Nanobody Replacements Against an Archaeal UPF0033 Protein

The nanobody in this study covers part of a helix, a neighbouring strand and adjoining loop residues on an archaeal UPF0033 domain-containing protein. This surface mixes acidic side chains with basic and nonpolar ones. All structures and binding outcomes here come from computation, and none is measured.

Target sequence: MTFEDTPTETLDAKGLNCPMPVVEAKRAVDDLDDGDVLEVVATDPGSVNDVAGWADNTPGVELEAQDEDETGGDTSSSDEPTRTIYTHYVRKTE

Starting nanobody: EVKLVESGGGLVQPGGSLRLSCAASGFTFSGYIFGWYRQTPGKQRDLVADISRKGKAEYGDSVKGRFTISRDNTKNTVYLQMNSLKPEDTAVYYCAARTYRRPYEYYWGQGTQVTVSS

A model of the two together, with the target as the first chain:
Amino acid sequence: MTFEDTPTETLDAKGLNCPMPVVEAKRAVDDLDDGDVLEVVATDPGSVNDVAGWADNTPGVELEAQDEDETGGDTSSSDEPTRTIYTHYVRKTE
Amino acid sequence: EVKLVESGGGLVQPGGSLRLSCAASGFTFSGYIFGWYRQTPGKQRDLVADISRKGKAEYGDSVKGRFTISRDNTKNTVYLQMNSLKPEDTAVYYCAARTYRRPYEYYWGQGTQVTVSS
């Protein structure tokens, strides 16, 4: 499911392991204005629970949507495995 | 087109102070996060301090309480005030710029040498 609003800012957290996607997302949200939306792009599956938990426990932060999608490499001759991209949409409400 | 130019390095005695400046051009300054990194030969660049677009600062553990990062969006300049300098602070200091979109893709300056020696 794709979040319909255009996010105000994108954080590329691909390759970061827990808890770093949340650590970076918190820093980015602190730089936003009230009502803005941060798009967080991660590859660690633990980010799904971590981002949801952080938003639940943090006044002024609301989780709007979470999506996942699979990506392949640019060249299909590679043996690189397909990995899942987790995208989290977080709104600063305060 | 992005250009970062550091200045203010030099030789200083232990306990002394220096202020580094990083002049930025070729981009919209207010949209970037800036940082200072330092490197000694044979080692990786270590984070010294960074500063968010709204001016929130974070520091490496070894410099907390001694160094202060700041930014002036009207002058397109980032500063590092270094107090109580120690010989272990000797390094090349680099100004860096990044965005949240690509938080590990840095634009780097040329670096400025800081030497703390009696």

Numbering is sequential along each chain, not an antibody scheme. Every replacement is in the nanobody, whose binding loops are CDR1, CDR2 and CDR3. Each mutant is built from and compared with the parent sequence, meaning the best design so far.

Problem: What follows from tyrosine in place of Lys56 in CDR2 and threonine in place of Arg101 in CDR3?

Solution: Predicted binding is weaker. Lys56 only grazes target Asp30, while Arg101 forms backbone-to-backbone hydrogen bonds with target Thr10 and Asp12. The mutant has no reliable placement, and neither replacement can be singled out.

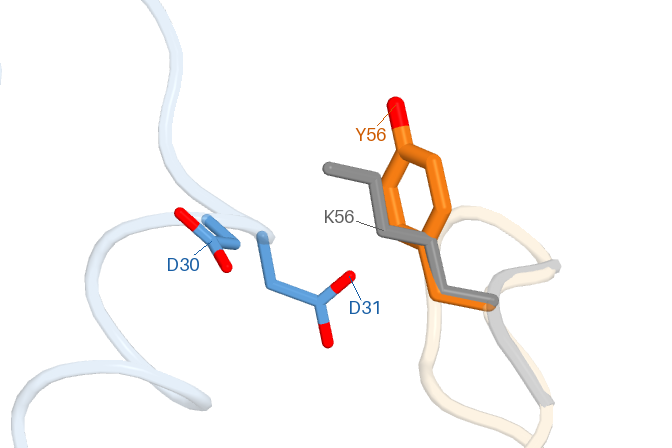
Tyrosine in place of Lys56, overlaid on the parent pose near target Asp30 and Asp31, with the old side chain gray, the new one orange and target residues blue. These views use one predicted model apiece and draw its polar contacts as dashes; the text follows the consensus of the predictions, so the two can differ.

Problem: How does CDR3 fare with tyrosine in place of Arg98 and aspartate in place of Arg101?

Solution: The pair is expected to reduce affinity. Arg98 sits near the like charge of target Arg27, and Arg101 lies along the target's strand. No dependable pose emerges, but aspartate might be repelled by target Asp12.

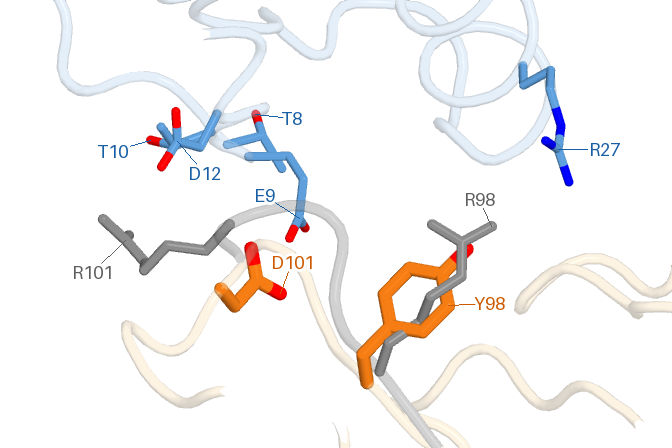
Tyrosine in place of Arg98 and aspartate in place of Arg101, overlaid on the parent pose near target Thr10, Asp12 and Arg27.

Problem: What about leucine in place of Ile33 in CDR1 and glutamate in place of Tyr104 in CDR3?

Solution: Predicted binding is stronger, and this mutant becomes the parent sequence. Ile33 has no steady contact, whereas Leu33 brushes target Arg27 and Asp31. Glu104 rests against target Leu16, as the tyrosine does. Binder Asp50 and Lys56 gain backbone hydrogen bonds to target Arg27, suggesting that CDR2 settles better on the helix, though either replacement could be responsible.

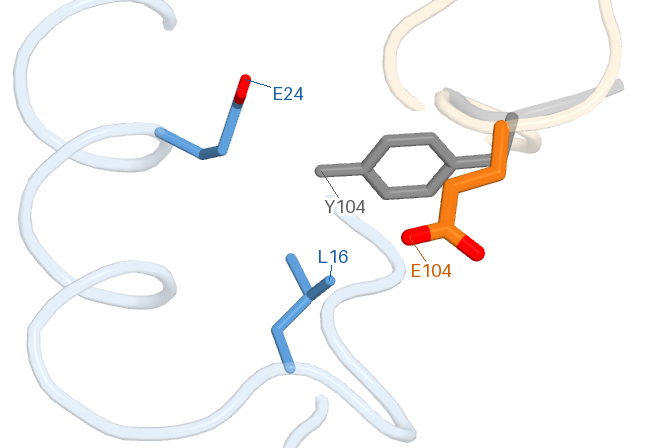
Glutamate in place of Tyr104, with target Leu16 and Glu24.

Problem: What does leucine in place of Ser52 do in CDR2?

Solution: It is expected to reduce affinity sharply. The serine hydrogen-bonds to target Asp31, which leucine's nonpolar side chain cannot do. That loss may be why the mutant finds no convincing position.

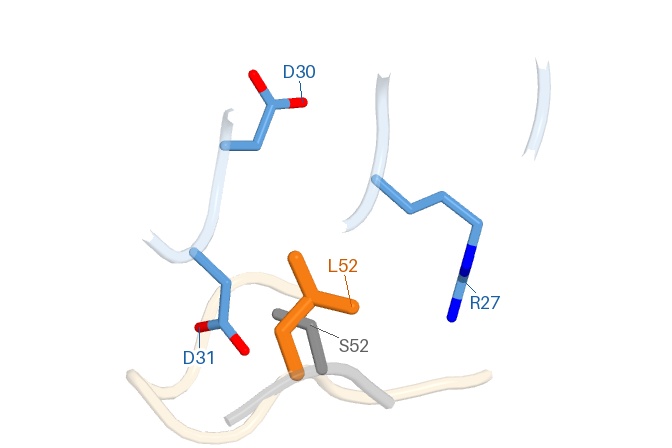
Leucine in place of Ser52, with target Arg27, Asp30 and Asp31.

Problem: How does valine in place of Glu104 compare?

Solution: Predicted binding is much weaker, and the pose is uncertain. Glu104 lies against target Leu16, a nonpolar neighbour that should also suit valine, so this contact does not explain the result.

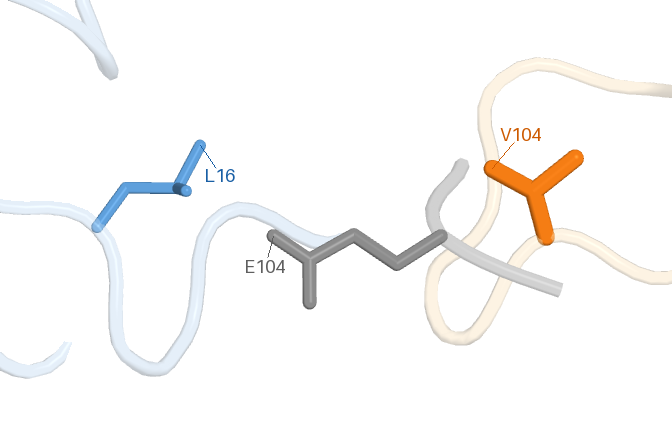
Valine in place of Glu104, with target Leu16.

Problem: What happens with tyrosine in place of Leu33 and glycine in place of Glu104?

Solution: Together they are expected to reduce affinity greatly. The first adds bulk where leucine skims the target's helix, and the second removes the side chain that meets target Leu16. Either could account for the lack of a settled pose.

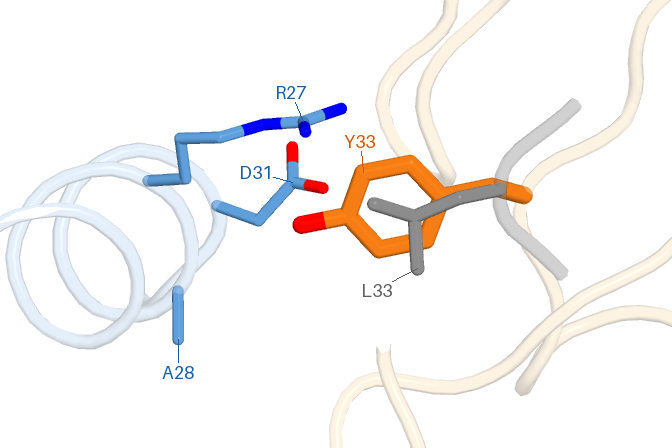
Tyrosine in place of Leu33, with target Arg27, Ala28 and Asp31.

Problem: How does CDR3 respond to tryptophan in place of Arg98 and phenylalanine in place of Tyr100?

Solution: Predicted binding is far weaker, with no trustworthy placement. In the parent sequence, Arg98 forms a salt bridge with target Glu24. Tyr100 nestles among target Glu9, Leu11, Arg27, Ala28 and Asp31, hydrogen-bonding to Asp31 and the Arg27 backbone. Phenylalanine lacks the hydroxyl for those bonds, although the bulky tryptophan may also contribute.

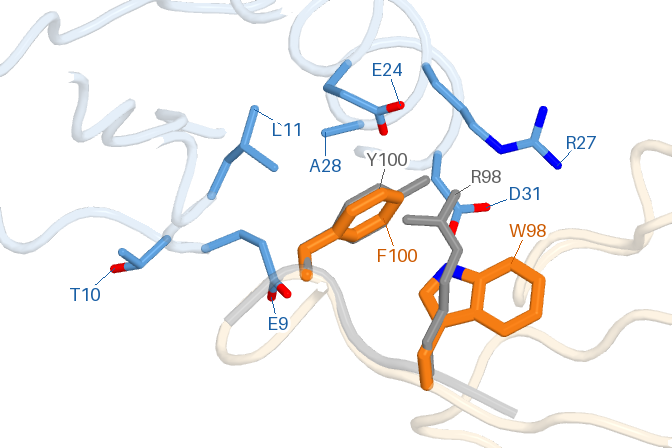
Phenylalanine in place of Tyr100 and tryptophan in place of Arg98, with target Leu11, Glu24, Arg27 and Asp31.

Problem: What is the effect of tryptophan in place of Ser52?

Solution: Predicted binding is weaker. Tryptophan lies against target Arg27, Asp30 and Asp31 and bonds to the Arg27 backbone, but serine's hydrogen bond to Asp31 is gone. Binder Asp50 and Lys56 also lose their backbone bonds to target Arg27, and binder Glu58 loses its packing there. Since the smaller leucine fares worse, size alone is an unlikely explanation.

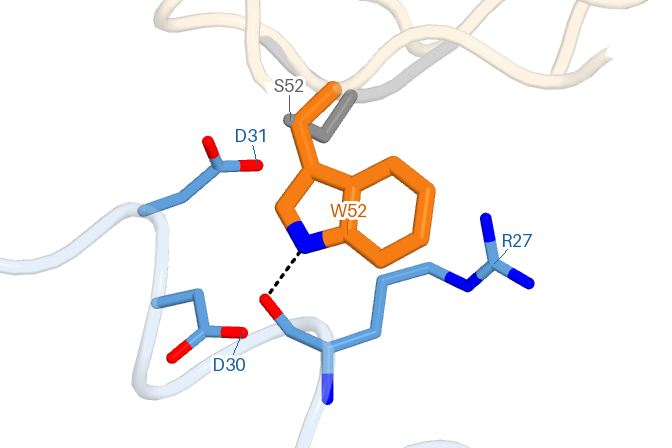
Tryptophan in place of Ser52, with target Arg27, Asp30 and Asp31.

Problem: What results from tryptophan in place of Ile51 in CDR2 and histidine in place of Arg101?

Solution: These are expected to reduce affinity severely, and the complex is poorly defined. Ile51 makes only glancing contact with target Arg27, as Arg101 now does with target Thr10 and Asp12. Such light contacts leave the large loss unexplained.

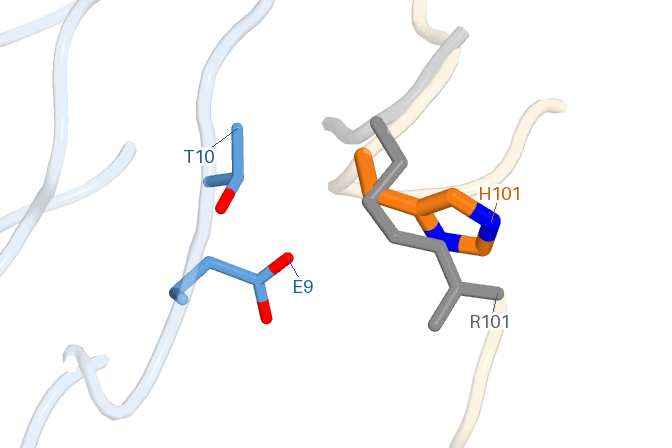
Histidine in place of Arg101, overlaid on the parent pose near target Glu9 and Thr10.

Problem: What does tyrosine in place of Arg98 do by itself?

Solution: It is expected to enhance affinity and is carried forward. Tyr98 lightly touches target Arg27. The salt bridge to target Glu24 disappears, and target Arg27 loses a backbone bond from binder Asp50 and packing from binder Tyr100. Relief of repulsion between the two arginines plausibly outweighs these costs. This casts suspicion on Asp101 in the earlier pairing, although the parent sequence differs.

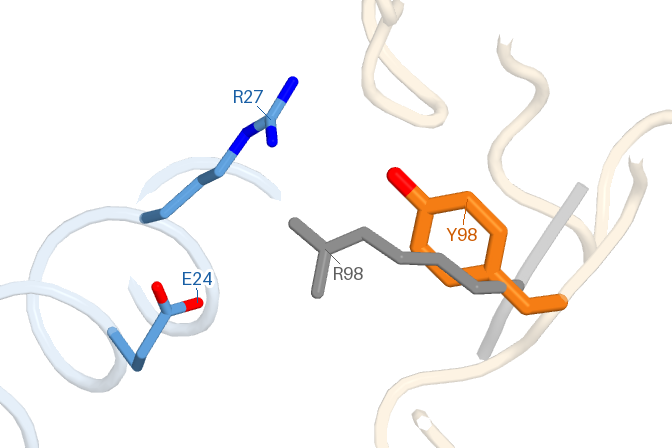
Tyrosine in place of Arg98, with target Glu24 and Arg27.

Problem: How does CDR2 fare with histidine in place of Arg53 and tyrosine in place of Glu58?

Solution: Predicted binding is much weaker, and the nanobody cannot be placed reliably. Arg53 forms salt bridges with target Glu9 and Asp31, while Glu58 leans on target Arg27. The shorter, mostly neutral histidine probably cannot keep both bridges, but its effect is not isolated.

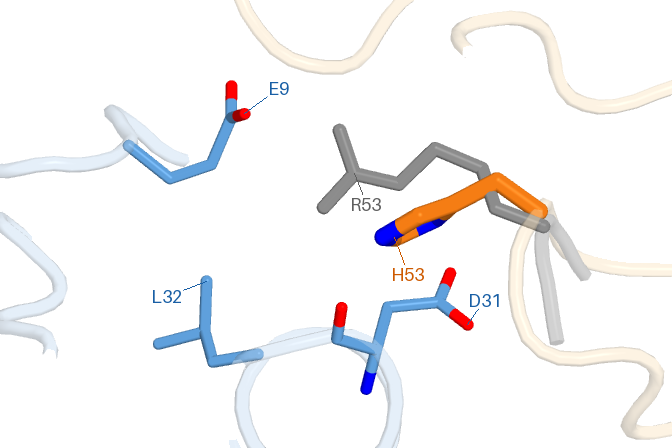
Histidine in place of Arg53, overlaid on the parent pose near target Glu9, Asp31 and Leu32.

Problem: What about tyrosine in place of Asp50 in CDR2 and asparagine in place of Pro103 in CDR3?

Solution: This combination is expected to reduce affinity steeply, leaving no clear pose. It removes a salt bridge to target Arg27 and a rigid ring resting on target Asp12. Lost charge pairing and a looser loop are both possible causes.

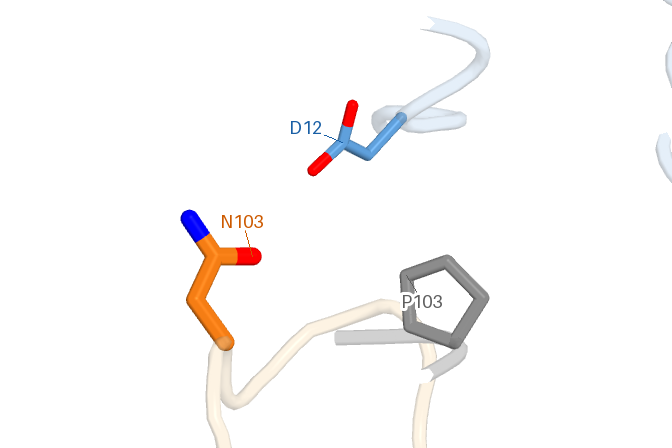
Asparagine in place of Pro103, overlaid on the parent pose near target Asp12.

Problem: What follows from threonine in place of Tyr100?

Solution: Predicted binding is far weaker, and placement is uncertain. Threonine has a hydroxyl, but is probably too short to fill the space between the target's strand and helix or reach tyrosine's hydrogen-bond partners there.

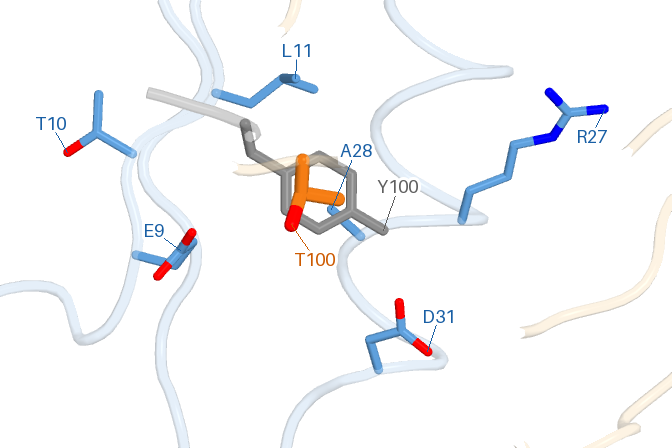
Threonine in place of Tyr100, with target Leu11, Arg27, Ala28 and Asp31.

Problem: What happens with aspartate in place of Glu58 and lysine in place of Tyr106 in CDR3?

Solution: Predicted binding is stronger, so both enter the parent sequence. The shorter Asp58 gives up glutamate's packing against target Arg27, and neither residue at binder position 106 touches the target steadily. The contacts do not account for the gain.

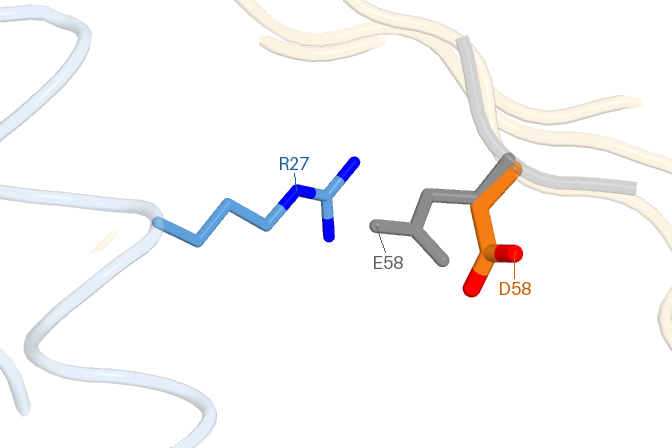
Aspartate in place of Glu58, with target Arg27.

Problem: How do arginine in place of Lys54 in CDR2 and tryptophan in place of Tyr100 perform?

Solution: They are expected to reduce affinity greatly. Arg54 keeps lysine's salt bridge to target Asp33, stays near the like charge of target Lys92, and adds contacts with target Asp31 and Leu32. Trp100 retains most of tyrosine's contacts, but presses against target Arg27 instead of bonding to its backbone. That bond may matter, though such similar contacts hardly explain so large a drop.

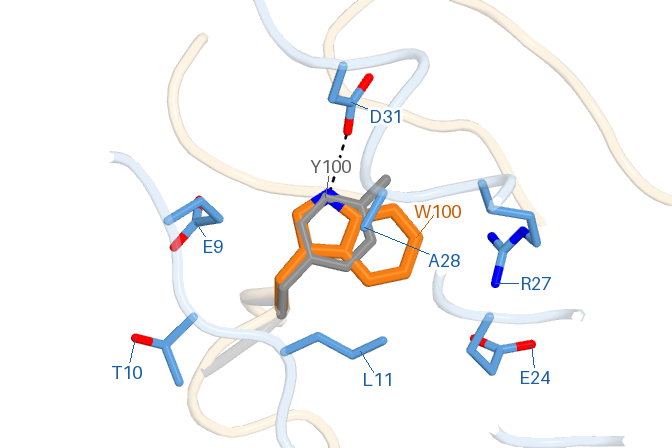
Tryptophan in place of Tyr100, with target Leu11, Arg27, Ala28 and Asp31.

Problem: What results from alanine in place of Ser52 and arginine in place of Tyr100?

Solution: Predicted binding is much weaker, without a dependable pose. Two hydroxyls that bond to target Asp31 vanish, along with the aromatic ring, and the new positive charge may be repelled by target Arg27.

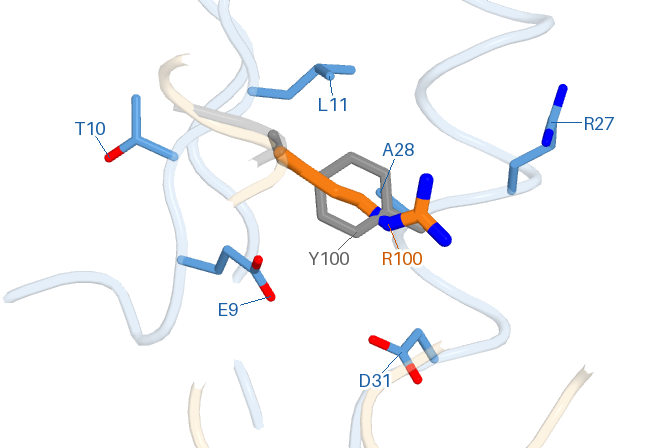
Arginine in place of Tyr100, with target Leu11, Arg27, Ala28 and Asp31.

The best design overall carries Leu33, Asp58, Tyr98, Glu104 and Lys106. Its interface is confidently modelled, and its predicted binding is far stronger than the starting nanobody's.

Final sequence: EVKLVESGGGLVQPGGSLRLSCAASGFTFSGYLFGWYRQTPGKQRDLVADISRKGKADYGDSVKGRFTISRDNTKNTVYLQMNSLKPEDTAVYYCAAYTYRRPEEKYWGQGTQVTVSS

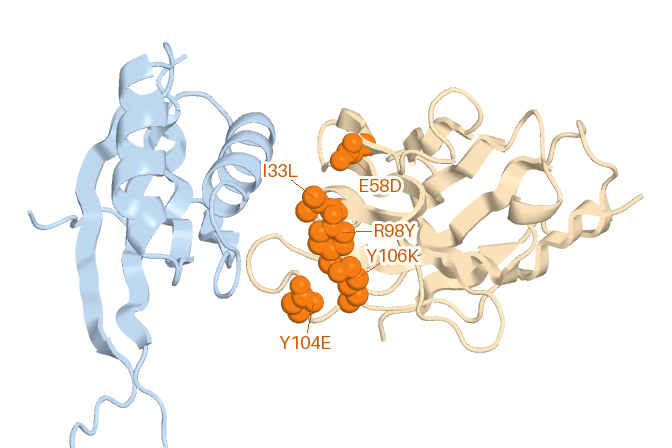
The whole final complex, with the target pale blue, the binder pale orange and side chains that differ from the start as orange spheres.

The predictions favor a CDR2 that complements the target's charges. In the final model, binder Asp50 pairs with target Arg27, Arg53 with target Glu9 and Asp31, Lys54 with target Asp33, and Lys56 with target Asp30, although none is tested alone. Binder Ser52 supplies a compact hydroxyl for target Asp31.

In CDR3, they favor Tyr100, which combines ring packing with hydrogen bonds, and a neutral Tyr98, which hydrogen-bonds to target Arg27 in the final model. Binder Arg101 and Pro103 lie along the target's strand, and glutamate is preferred to valine at binder position 104 for unclear reasons. The predictions argue against bulky, hydrophobic substitutes for binder Ser52, replacing binder Tyr100, and a positive charge at binder position 98 beside target Arg27.